# Side-chain swaps in an antibody Fv against YdgT

The target is the transcription modulator YdgT from Edwardsiella.

Target sequence: MNVDEFLHKFRKVNNSDSLEKLFDHLNYSLHDERDIINMYRAADHRRAELVSGGRLFDVGCVPKEIWHYVV

Starting Fv, with heavy chain (HC) and light chain (LC) each numbered sequentially: VH: QVQLVQSGAEVKKPGASVKVSCKASGYIFKYYYINWMRQAPGQGLEWMGWINTSSGGTTYADKFQGRVTFTLDTSISTAYMELSRLRSDDTAVYYCAREKPYAKANRLDKWGQGTLVTVSS VL: DVVMTQSPLSLPVTLGQPASISCRSSQSLVTSNGLTKLHWYLQKPGQSPQLLIYLASVPLWGVPDRFSGSGSGTDFTLKISRVEAEDVGVYYCMQVRQPPFTFGQGTKLEIK

This is the structural model for those sequences.
């Protein structure tokens, strides 16, 4: 599963609490290295969208100024 | 924005204790562990342990076991590190950092600004 | 404890030139899932450490693409394709395979 496919899953939830619950569920259930890493990338992307009032960004297109609200 | 803000610098005598605070903001506190590190002047980084912000459960590096205590006040999203029986070689900058638990990465992705603790006779 | 060894400890570099930093662990950092539990941090002068690369090769979101990490098992490399003035500081590798988590000694990158 690639980053875009995980991002689609994360976009089904609309707040940080639900996001972190879904993240924890996926982190428990995934066992493949690439799936785990792509899930982590998608989760960071969705965290950025949620702190931006729910604005959607294409993968690789999150504005640089938003990243300090995530990490 | 995600922030970890630590308490101010401390000067202590050998044998005393120090308690450093770490206040989190900009994220949901219970989803991240707090780790503690230190860095002696001109030296590298040393991991001291972590606290689970949901349960209060702790893990201490063996070197600090028996001298360090991590605690929480979850009502104000704050973690504390207390180091007792201070020695001159405890002089260091002390850092807190958040870690996403159950993330198989164990990444410490945001650090506090550091707290200088000076131990001198 | 897992011992982390960095080289070089001092790295003078000309602006715009590449830089490479090596890190070696005393035991494998690979989990059963194939994850490599190694991270790279930069501590700029007077600042706290900041995460650059996690799991050996994954850049943290917002990290410039000139930074890359590679390696598996016990040998790891951080590369900077073109050094900029803002890259000055001390670079640390950190293992998180098992407690106690341990750091390399640091590599001080400076512009010559």
């Amino acid at each position: 599963m690639n980053v875009d496919e995980f991002l689609h899953k994360f976009r089904k939830v609309n707040n940080s609490d639900s996001l972190e619950k879904l993240f924890d569920h996926l982190n428990y259930s995934l066992h493949d290295e690439r799936d785990i890493i792509n899930m982590y990338r998608a989760a960071d992307h969705r965290r950025a969208e949620l702190v931006s009032g729910g604005r959607l960004f294409d993968v690789g297109c999150v504005p640089k100024e938003i990243w300090h609200y995530v990490v | 924005q995600v922030q970890l803000v630590q308490s101010g610098a401390e000067v202590k005598k050998p044998g005393a204790s120090v308690k450093v605070s770490c206040k989190a903001s900009g994220y949901i506190f219970k989803y991240y562990y707090i780790n503690w590190m230190r860095q002696a002047p001109g030296q590298g980084l040393e991991w001291m342990g972590w606290i689970n912000t949901s349960s209060g459960g702790t893990t201490y590096a063996d070197k600090f076991q028996g001298r360090v205590t991590f605690t929480l006040d979850t009502s104000i999203s704050t973690a504390y590190m207390e180091l007792s029986r201070l020695r001159s070689d405890d002089t260091a900058v002390y850092y807190c950092a958040r870690e996403k638990p159950y993330a198989k990465a164990n990444r410490l992705d945001k650090w506090g600004q550091g707290t200088l603790v000076t131990v001198s006779s | 404890d897992v011992v982390m060894t960095q080289s070089p400890l001092s790295l003078p570099v000309t602006l715009g030139q590449p830089a490479s930093i090596s890190c070696r662990s005393s035991q494998s950092l690979v989990t059963s899932n194939g994850l490599t539990k190694l991270h790279w941090y930069l501590q700029k002068p007077g600042q706290s450490p900041q995460l650059l690369i996690y799991l050996a090769s994954v850049p943290l979101w917002g990290v410039p693409d000139r930074f890359s990490g590679s390696g598996s098992g016990t040998d790891f490399t951080l590369k900077i394709s073109r050094v900029e003035a803002e890259d000055v500081g001390v670079y640390y590798c950190m293992q998180v395979r098992q407690p106690p988590f341990t750091f390399g000694q640091g590599t001080k990158l400076e512009i010559k």

All structures and binding effects described here are computed predictions, not experimental measurements.

## Design 1: HC Y31W / LC L35I

HC Y31 hydrogen-bonds to target D17 and packs against D17 and E20, while LC L35 rests on target E33, I36 and I37. How do a larger ring and a rebranched side chain compare with the starting Fv, our initial reference?

Result: Computed binding goes down sharply, and no reliable pose emerges. Both swaps alter existing contacts, so neither can be blamed alone.

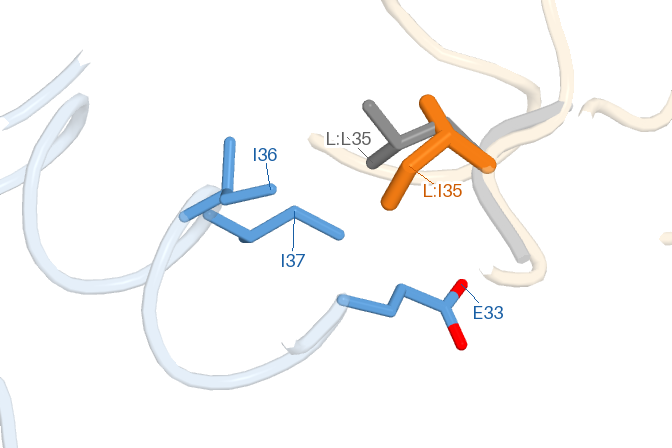
LC L35I overlaid on the reference pose, with the old side chain gray, the new one orange, and target E33, I36 and I37 blue. These views use one predicted model apiece and draw its polar contacts as dashes; the text follows the consensus of the predictions, so the two can differ.

## Design 2: LC L35V/W61S

LC L35 covers target E33, I36 and I37, and LC W61 lies against target A48, V62, W67 and V70. What happens when both shrink?

Result: The pair is predicted to be very damaging. The Fv cannot be placed with confidence; lost hydrophobic surface at either site is a plausible cause.

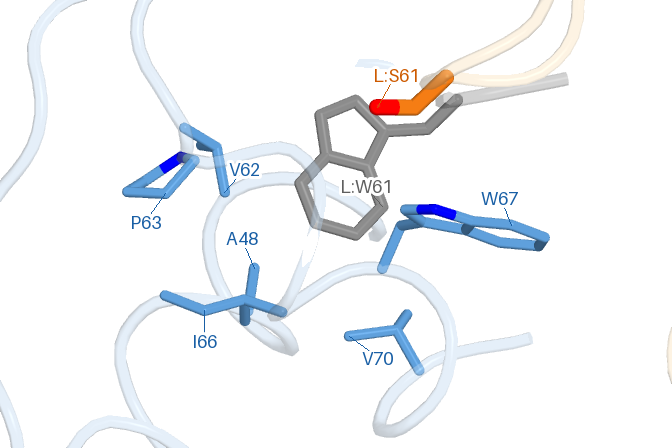
LC W61S overlaid on the reference pose, with target A48, V62, P63, I66, W67 and V70.

## Design 3: HC Y102H

HC Y102, in CDR-H3, hydrogen-bonds through its backbone to target N27. Does the type of ring matter?

Result: Histidine is predicted to be tolerated, with little change, and the reference stays. The bond persists, probably because it needs no particular side chain, and HC Y31 gains contact with target K21.

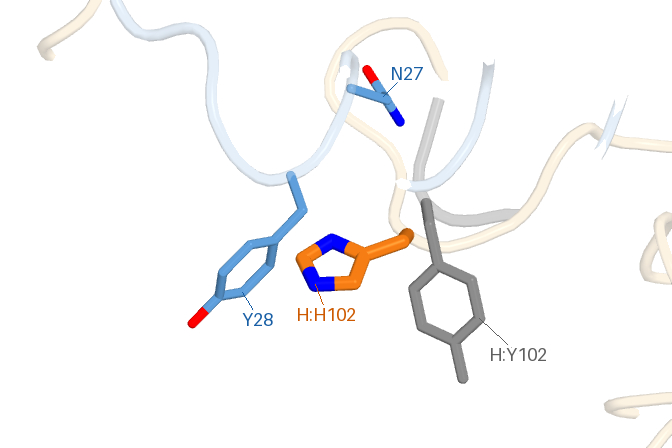
HC Y102H with target N27 and Y28.

## Design 4: HC K30V

HC K30, in CDR-H1, only grazes target D17. What does a short, uncharged valine do here?

Result: The predicted effect is strongly negative, with no dependable pose. So faint a contact hardly explains this, though lysine may offer charge attraction or support the loop.

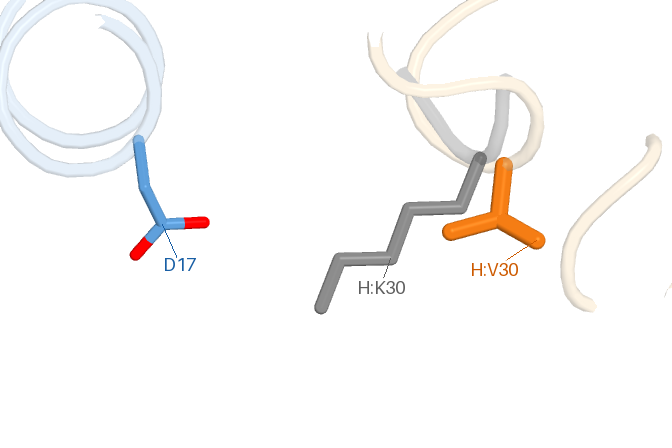
HC K30V overlaid on the reference pose, with target D17.

## Design 5: HC K100R

HC K100, in CDR-H3, forms salt bridges with target E20 and D24, leans on F23 and sits near the like-charged R47. How does a different positive side chain fare?

Result: Computed binding goes up, and this becomes the reference. Arginine keeps those neighbors and adds packing on target E20 and a hydrogen bond to its backbone, while HC Y31 gains a bond to the target D17 backbone. The broad guanidinium group, with its extra hydrogen-bond donors, likely suits this acidic patch.

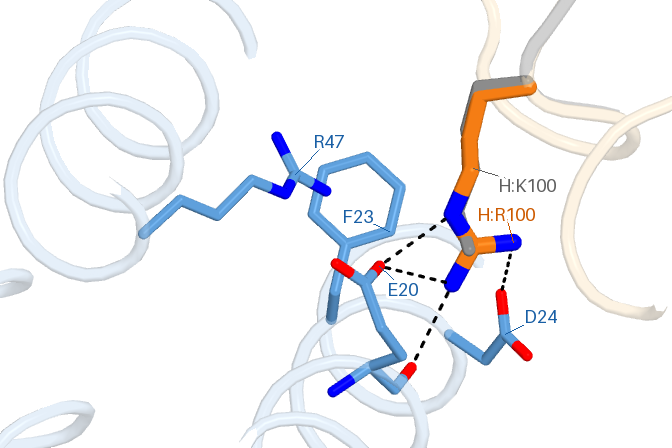
HC K100R with target E20, F23, D24 and R47.

## Design 6: HC K30F

HC K30 has only its glancing contact with target D17. What if an aromatic ring takes its place?

Result: The swap is heavily disfavored by the calculation, and the pose is uncertain. Small and large hydrophobic residues both fare badly, suggesting that lysine's charge or polarity matters.

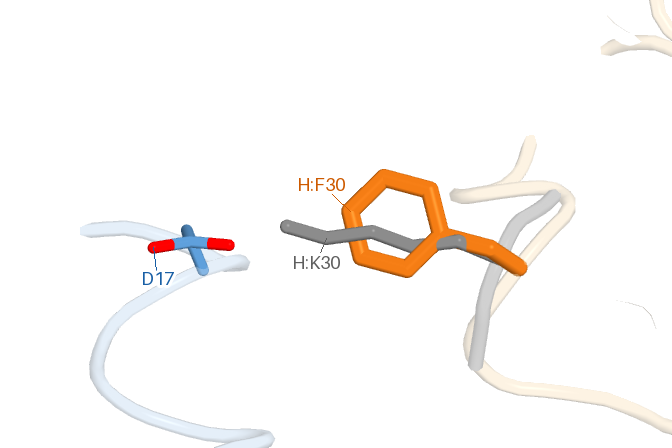
HC K30F overlaid on the reference pose, with target D17.

## Design 7: LC L60W

LC L60, in CDR-L2, packs against V71, the last residue of the target sequence. How does a much larger hydrophobic group compare?

Result: Tryptophan is computed to be highly unfavorable. No trustworthy pose is found, perhaps because the indole is too bulky for the space.

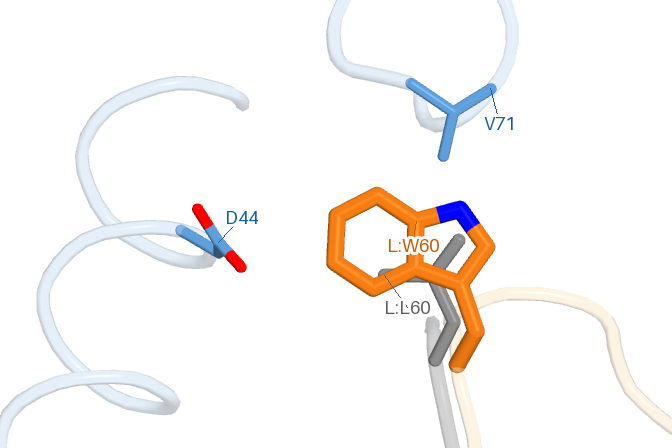
LC L60W with target D44 and V71.

## Design 8: LC N33I

LC N33, in CDR-L1, hydrogen-bonds to the backbones of target H31 and E33 and packs against H31 and I36. What follows from making it nonpolar?

Result: The swap is predicted to be advantageous and joins HC K100R in the reference. Isoleucine only brushes those residues, so local contacts do not explain the gain. Elsewhere, HC V2 gains a backbone bond with target Y69, and LC W61 packs against target R41 and bonds to its backbone. The Fv may settle differently as a whole.

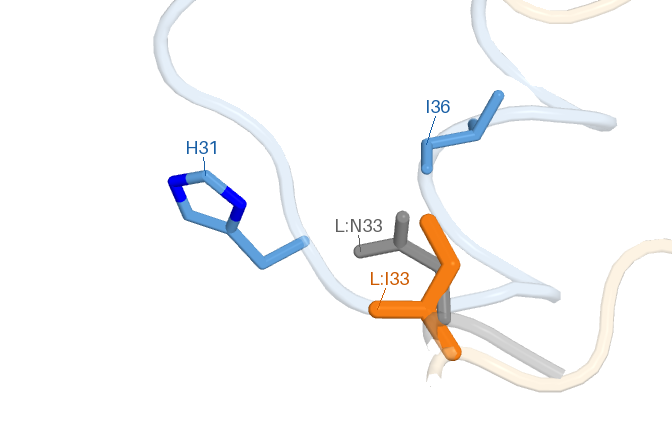
LC N33I with target H31 and I36.

## Design 9: HC R100N

HC R100 pairs with target E20 and D24 and lies on F23, close to the positive R47. What does a shorter, neutral amide do?

Result: Computed binding goes down steeply. Asparagine still touches target F23 but forms neither salt bridge. New packing by HC Y102 on target D24 and HC K104 on target N27 apparently cannot replace the charge pairing.

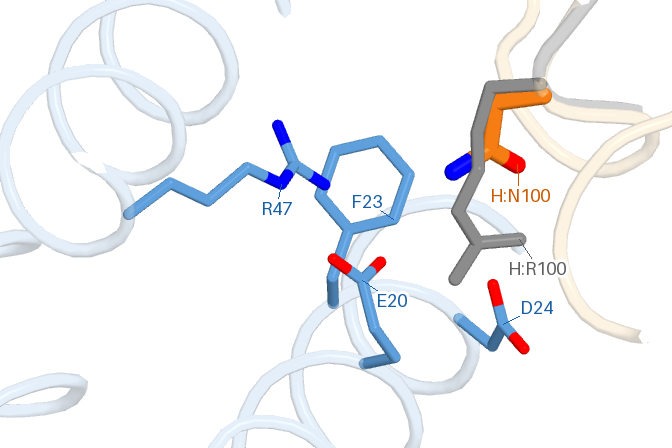
HC R100N with target E20, F23, D24 and R47.

## Design 10: HC K110W / LC G34H

HC K110, in CDR-H3, skims target H68 and V71, and LC G34, in CDR-L1, scarcely reaches target E33. What comes of putting rings at both sites?

Result: The predicted effect is negative. Tryptophan packs against target V71 and histidine against E33, but HC V2 loses its packing on target Y69. This design alone cannot separate the two swaps.

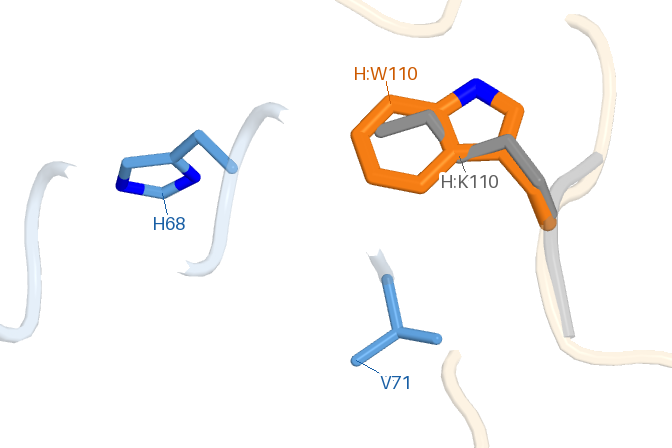
HC K110W with target H68 and V71.

## Design 11: LC G34H

LC G34 makes only marginal contact with target E33. How does histidine behave without the HC swap?

Result: It is disfavored by the calculation on its own too. Histidine again meets target E33, while HC V2 loses its backbone bond with target Y69. Glycine may allow a loop shape that seats the Fv better.

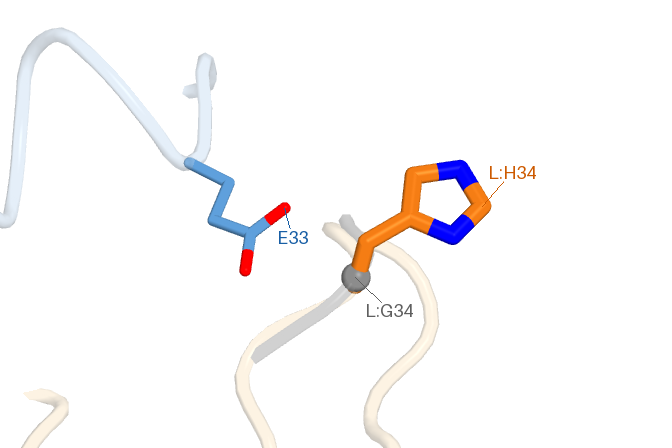
LC G34H with target E33.

## Design 12: LC I33V/L55K

LC I33 lightly touches target H31, E33 and I36, and LC L55, in CDR-L2, rests on target Y40. What if the first is trimmed and the second given a charge?

Result: The combination is predicted to be severely damaging, leaving no credible pose. Partly burying a lysine beside target Y40 could be costly, but neither swap is tested alone.

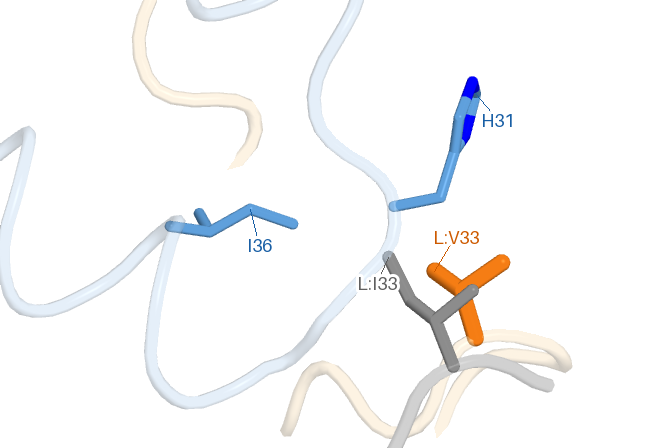
LC I33V overlaid on the reference pose, with target H31 and I36.

## Design 13: HC E99S/A103S

Within CDR-H3, HC E99 has no lasting target contact, while HC A103 packs against target F23 and Y40. How do two serines compare?

Result: The pair is computed to be favorable, and both swaps enter the reference. HC S99 still lacks a steady contact, and HC S103 just grazes target N27 and Y40. HC K104 gains packing on target I36 but loses a bond to the target L30 backbone. These contacts do not explain the gain; altered loop shape or charge might, and neither swap can take sole credit.

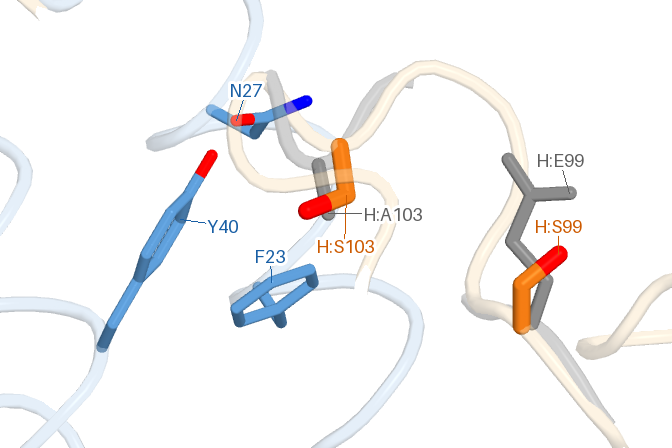
HC E99S/A103S with target F23, N27 and Y40.

## Design 14: LC L35W

LC L35, in CDR-L1, sits on the helical patch of target E33, I36 and I37. What does tryptophan make of this surface?

Result: The predicted effect is large and negative. The ring contacts target E33 and I36 but misses I37, suggesting that leucine's shape matches the patch better.

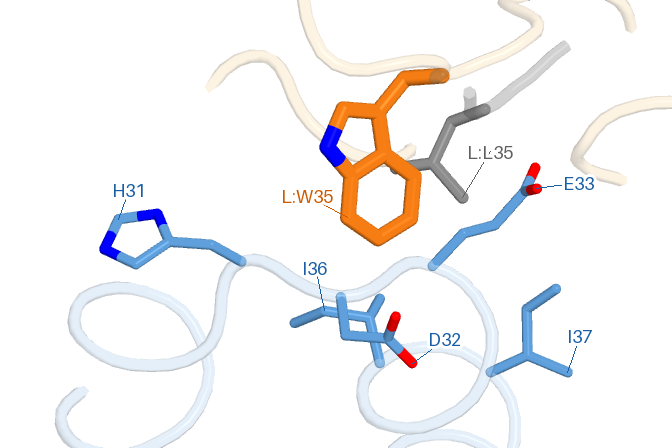
LC L35W with target H31, D32, E33, I36 and I37.

## Design 15: LC L60F

LC L60 lies against target V71. Can a single aromatic ring serve there?

Result: Computed binding goes down. Phenylalanine keeps the contact, but neighboring LC W61 loses its bond to the target R41 backbone and its packing on R41 and V59. The ring may push that neighbor out of place.

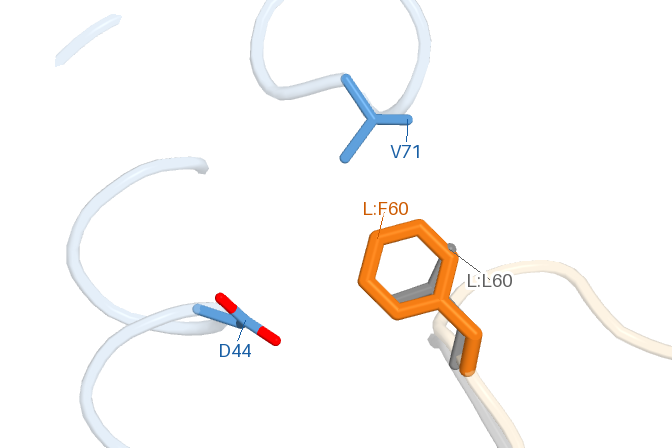
LC L60F with target D44 and V71.

## Design 16: HC D109G

HC D109, near the base of CDR-H3, hardly touches target V71. What happens when its side chain is removed?

Result: Glycine is computed to be unfavorable. The faint contact remains, and hydrogen bonds appear from HC R98 to the target V71 backbone and from HC S103 to target Y40. Contacts do not account for the decline; a floppier loop might.

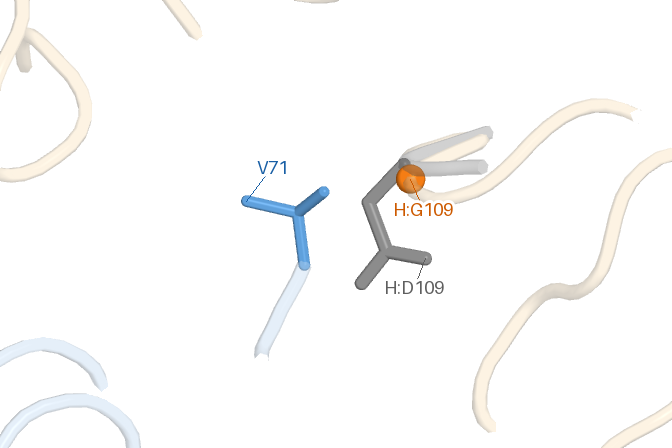
HC D109G with target V71.

## Design 17: LC L60D

LC L60 offers target V71 a nonpolar surface. How does a similarly sized acid fare?

Result: Aspartate is strongly disfavored by the calculation. It gives up target V71 and sits near the negative D44, which probably repels it. LC W61 trades target R41 and V59 for H45 and V62, and LC V63 meets target W67, apparently without making up the loss.

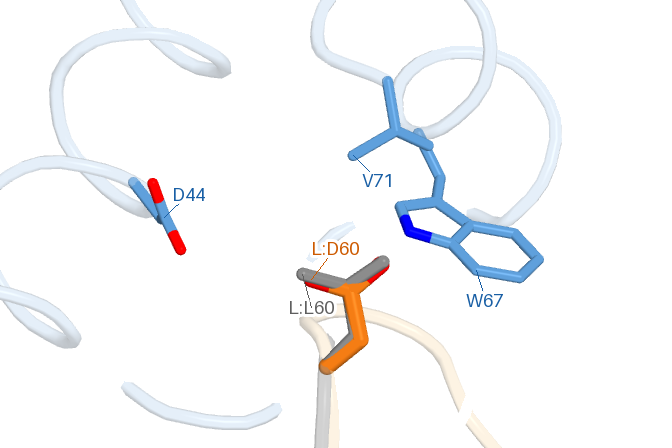
LC L60D with target D44, W67 and V71.

## Design 18: HC Y102H / LC K37S

HC Y102 now packs against target Y28 as well as bonding to N27, whereas LC K37, in CDR-L1, has no persistent target contact. What does swapping both do?

Result: Computed binding is about the same, and the reference stays. Histidine keeps the backbone bond but not the packing on target Y28, and LC S37 makes no steady contact. The ring contact seems dispensable.

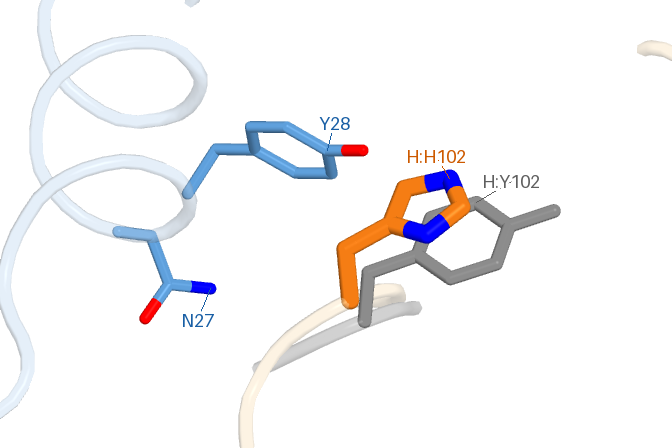
HC Y102H with target N27 and Y28.

## The final design: HC E99S/K100R/A103S / LC N33I

The best design overall is the reference set in design 13: VH: QVQLVQSGAEVKKPGASVKVSCKASGYIFKYYYINWMRQAPGQGLEWMGWINTSSGGTTYADKFQGRVTFTLDTSISTAYMELSRLRSDDTAVYYCARSRPYSKANRLDKWGQGTLVTVSS VL: DVVMTQSPLSLPVTLGQPASISCRSSQSLVTSIGLTKLHWYLQKPGQSPQLLIYLASVPLWGVPDRFSGSGSGTDFTLKISRVEAEDVGVYYCMQVRQPPFTFGQGTKLEIK

Its computed binding is far better than that of the starting Fv, and its interface is predicted with confidence.

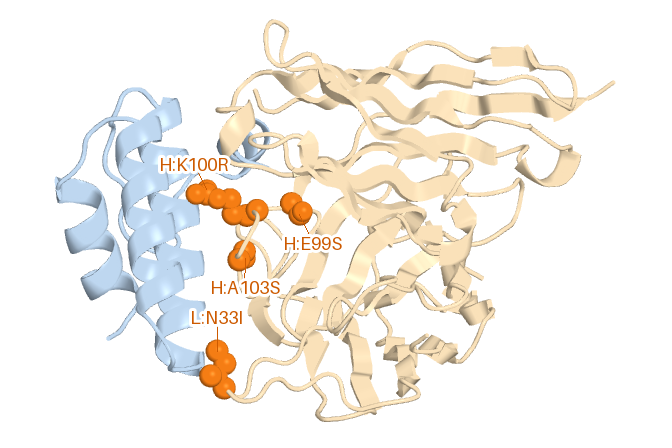
The whole final complex, with the target pale blue, the binder pale orange and the side chains that differ from the start as orange spheres.

## What the predictions favor against YdgT

The clearest preference is for a long, positive side chain at HC 100, facing target E20 and D24. Arginine is favored over lysine, and asparagine fares far worse than arginine. HC R107 supplies another modelled salt bridge, to target D44, and HC Y31 bonds to target D17, though neither is tested alone. HC 102 bonds through its backbone and accepts tyrosine or histidine. Serines at HC 99 and 103 are favored as a pair.

On the light chain, the predictions favor hydrophobic residues of matching size: LC L35 on target I36 and I37, LC L60 on target V71, and isoleucine over asparagine at LC 33, beside target H31. The modelled interface also rests on LC L55 against target Y40 and LC W61 against target R41, D44, V59 and W67, although these are changed only in paired swaps.

The calculations argue against tryptophan at LC 35, aromatic or acidic residues at LC 60, and hydrophobic replacements for HC K30. They also favor keeping LC G34 and HC D109, which shows that a residue with little target contact is not necessarily free to change.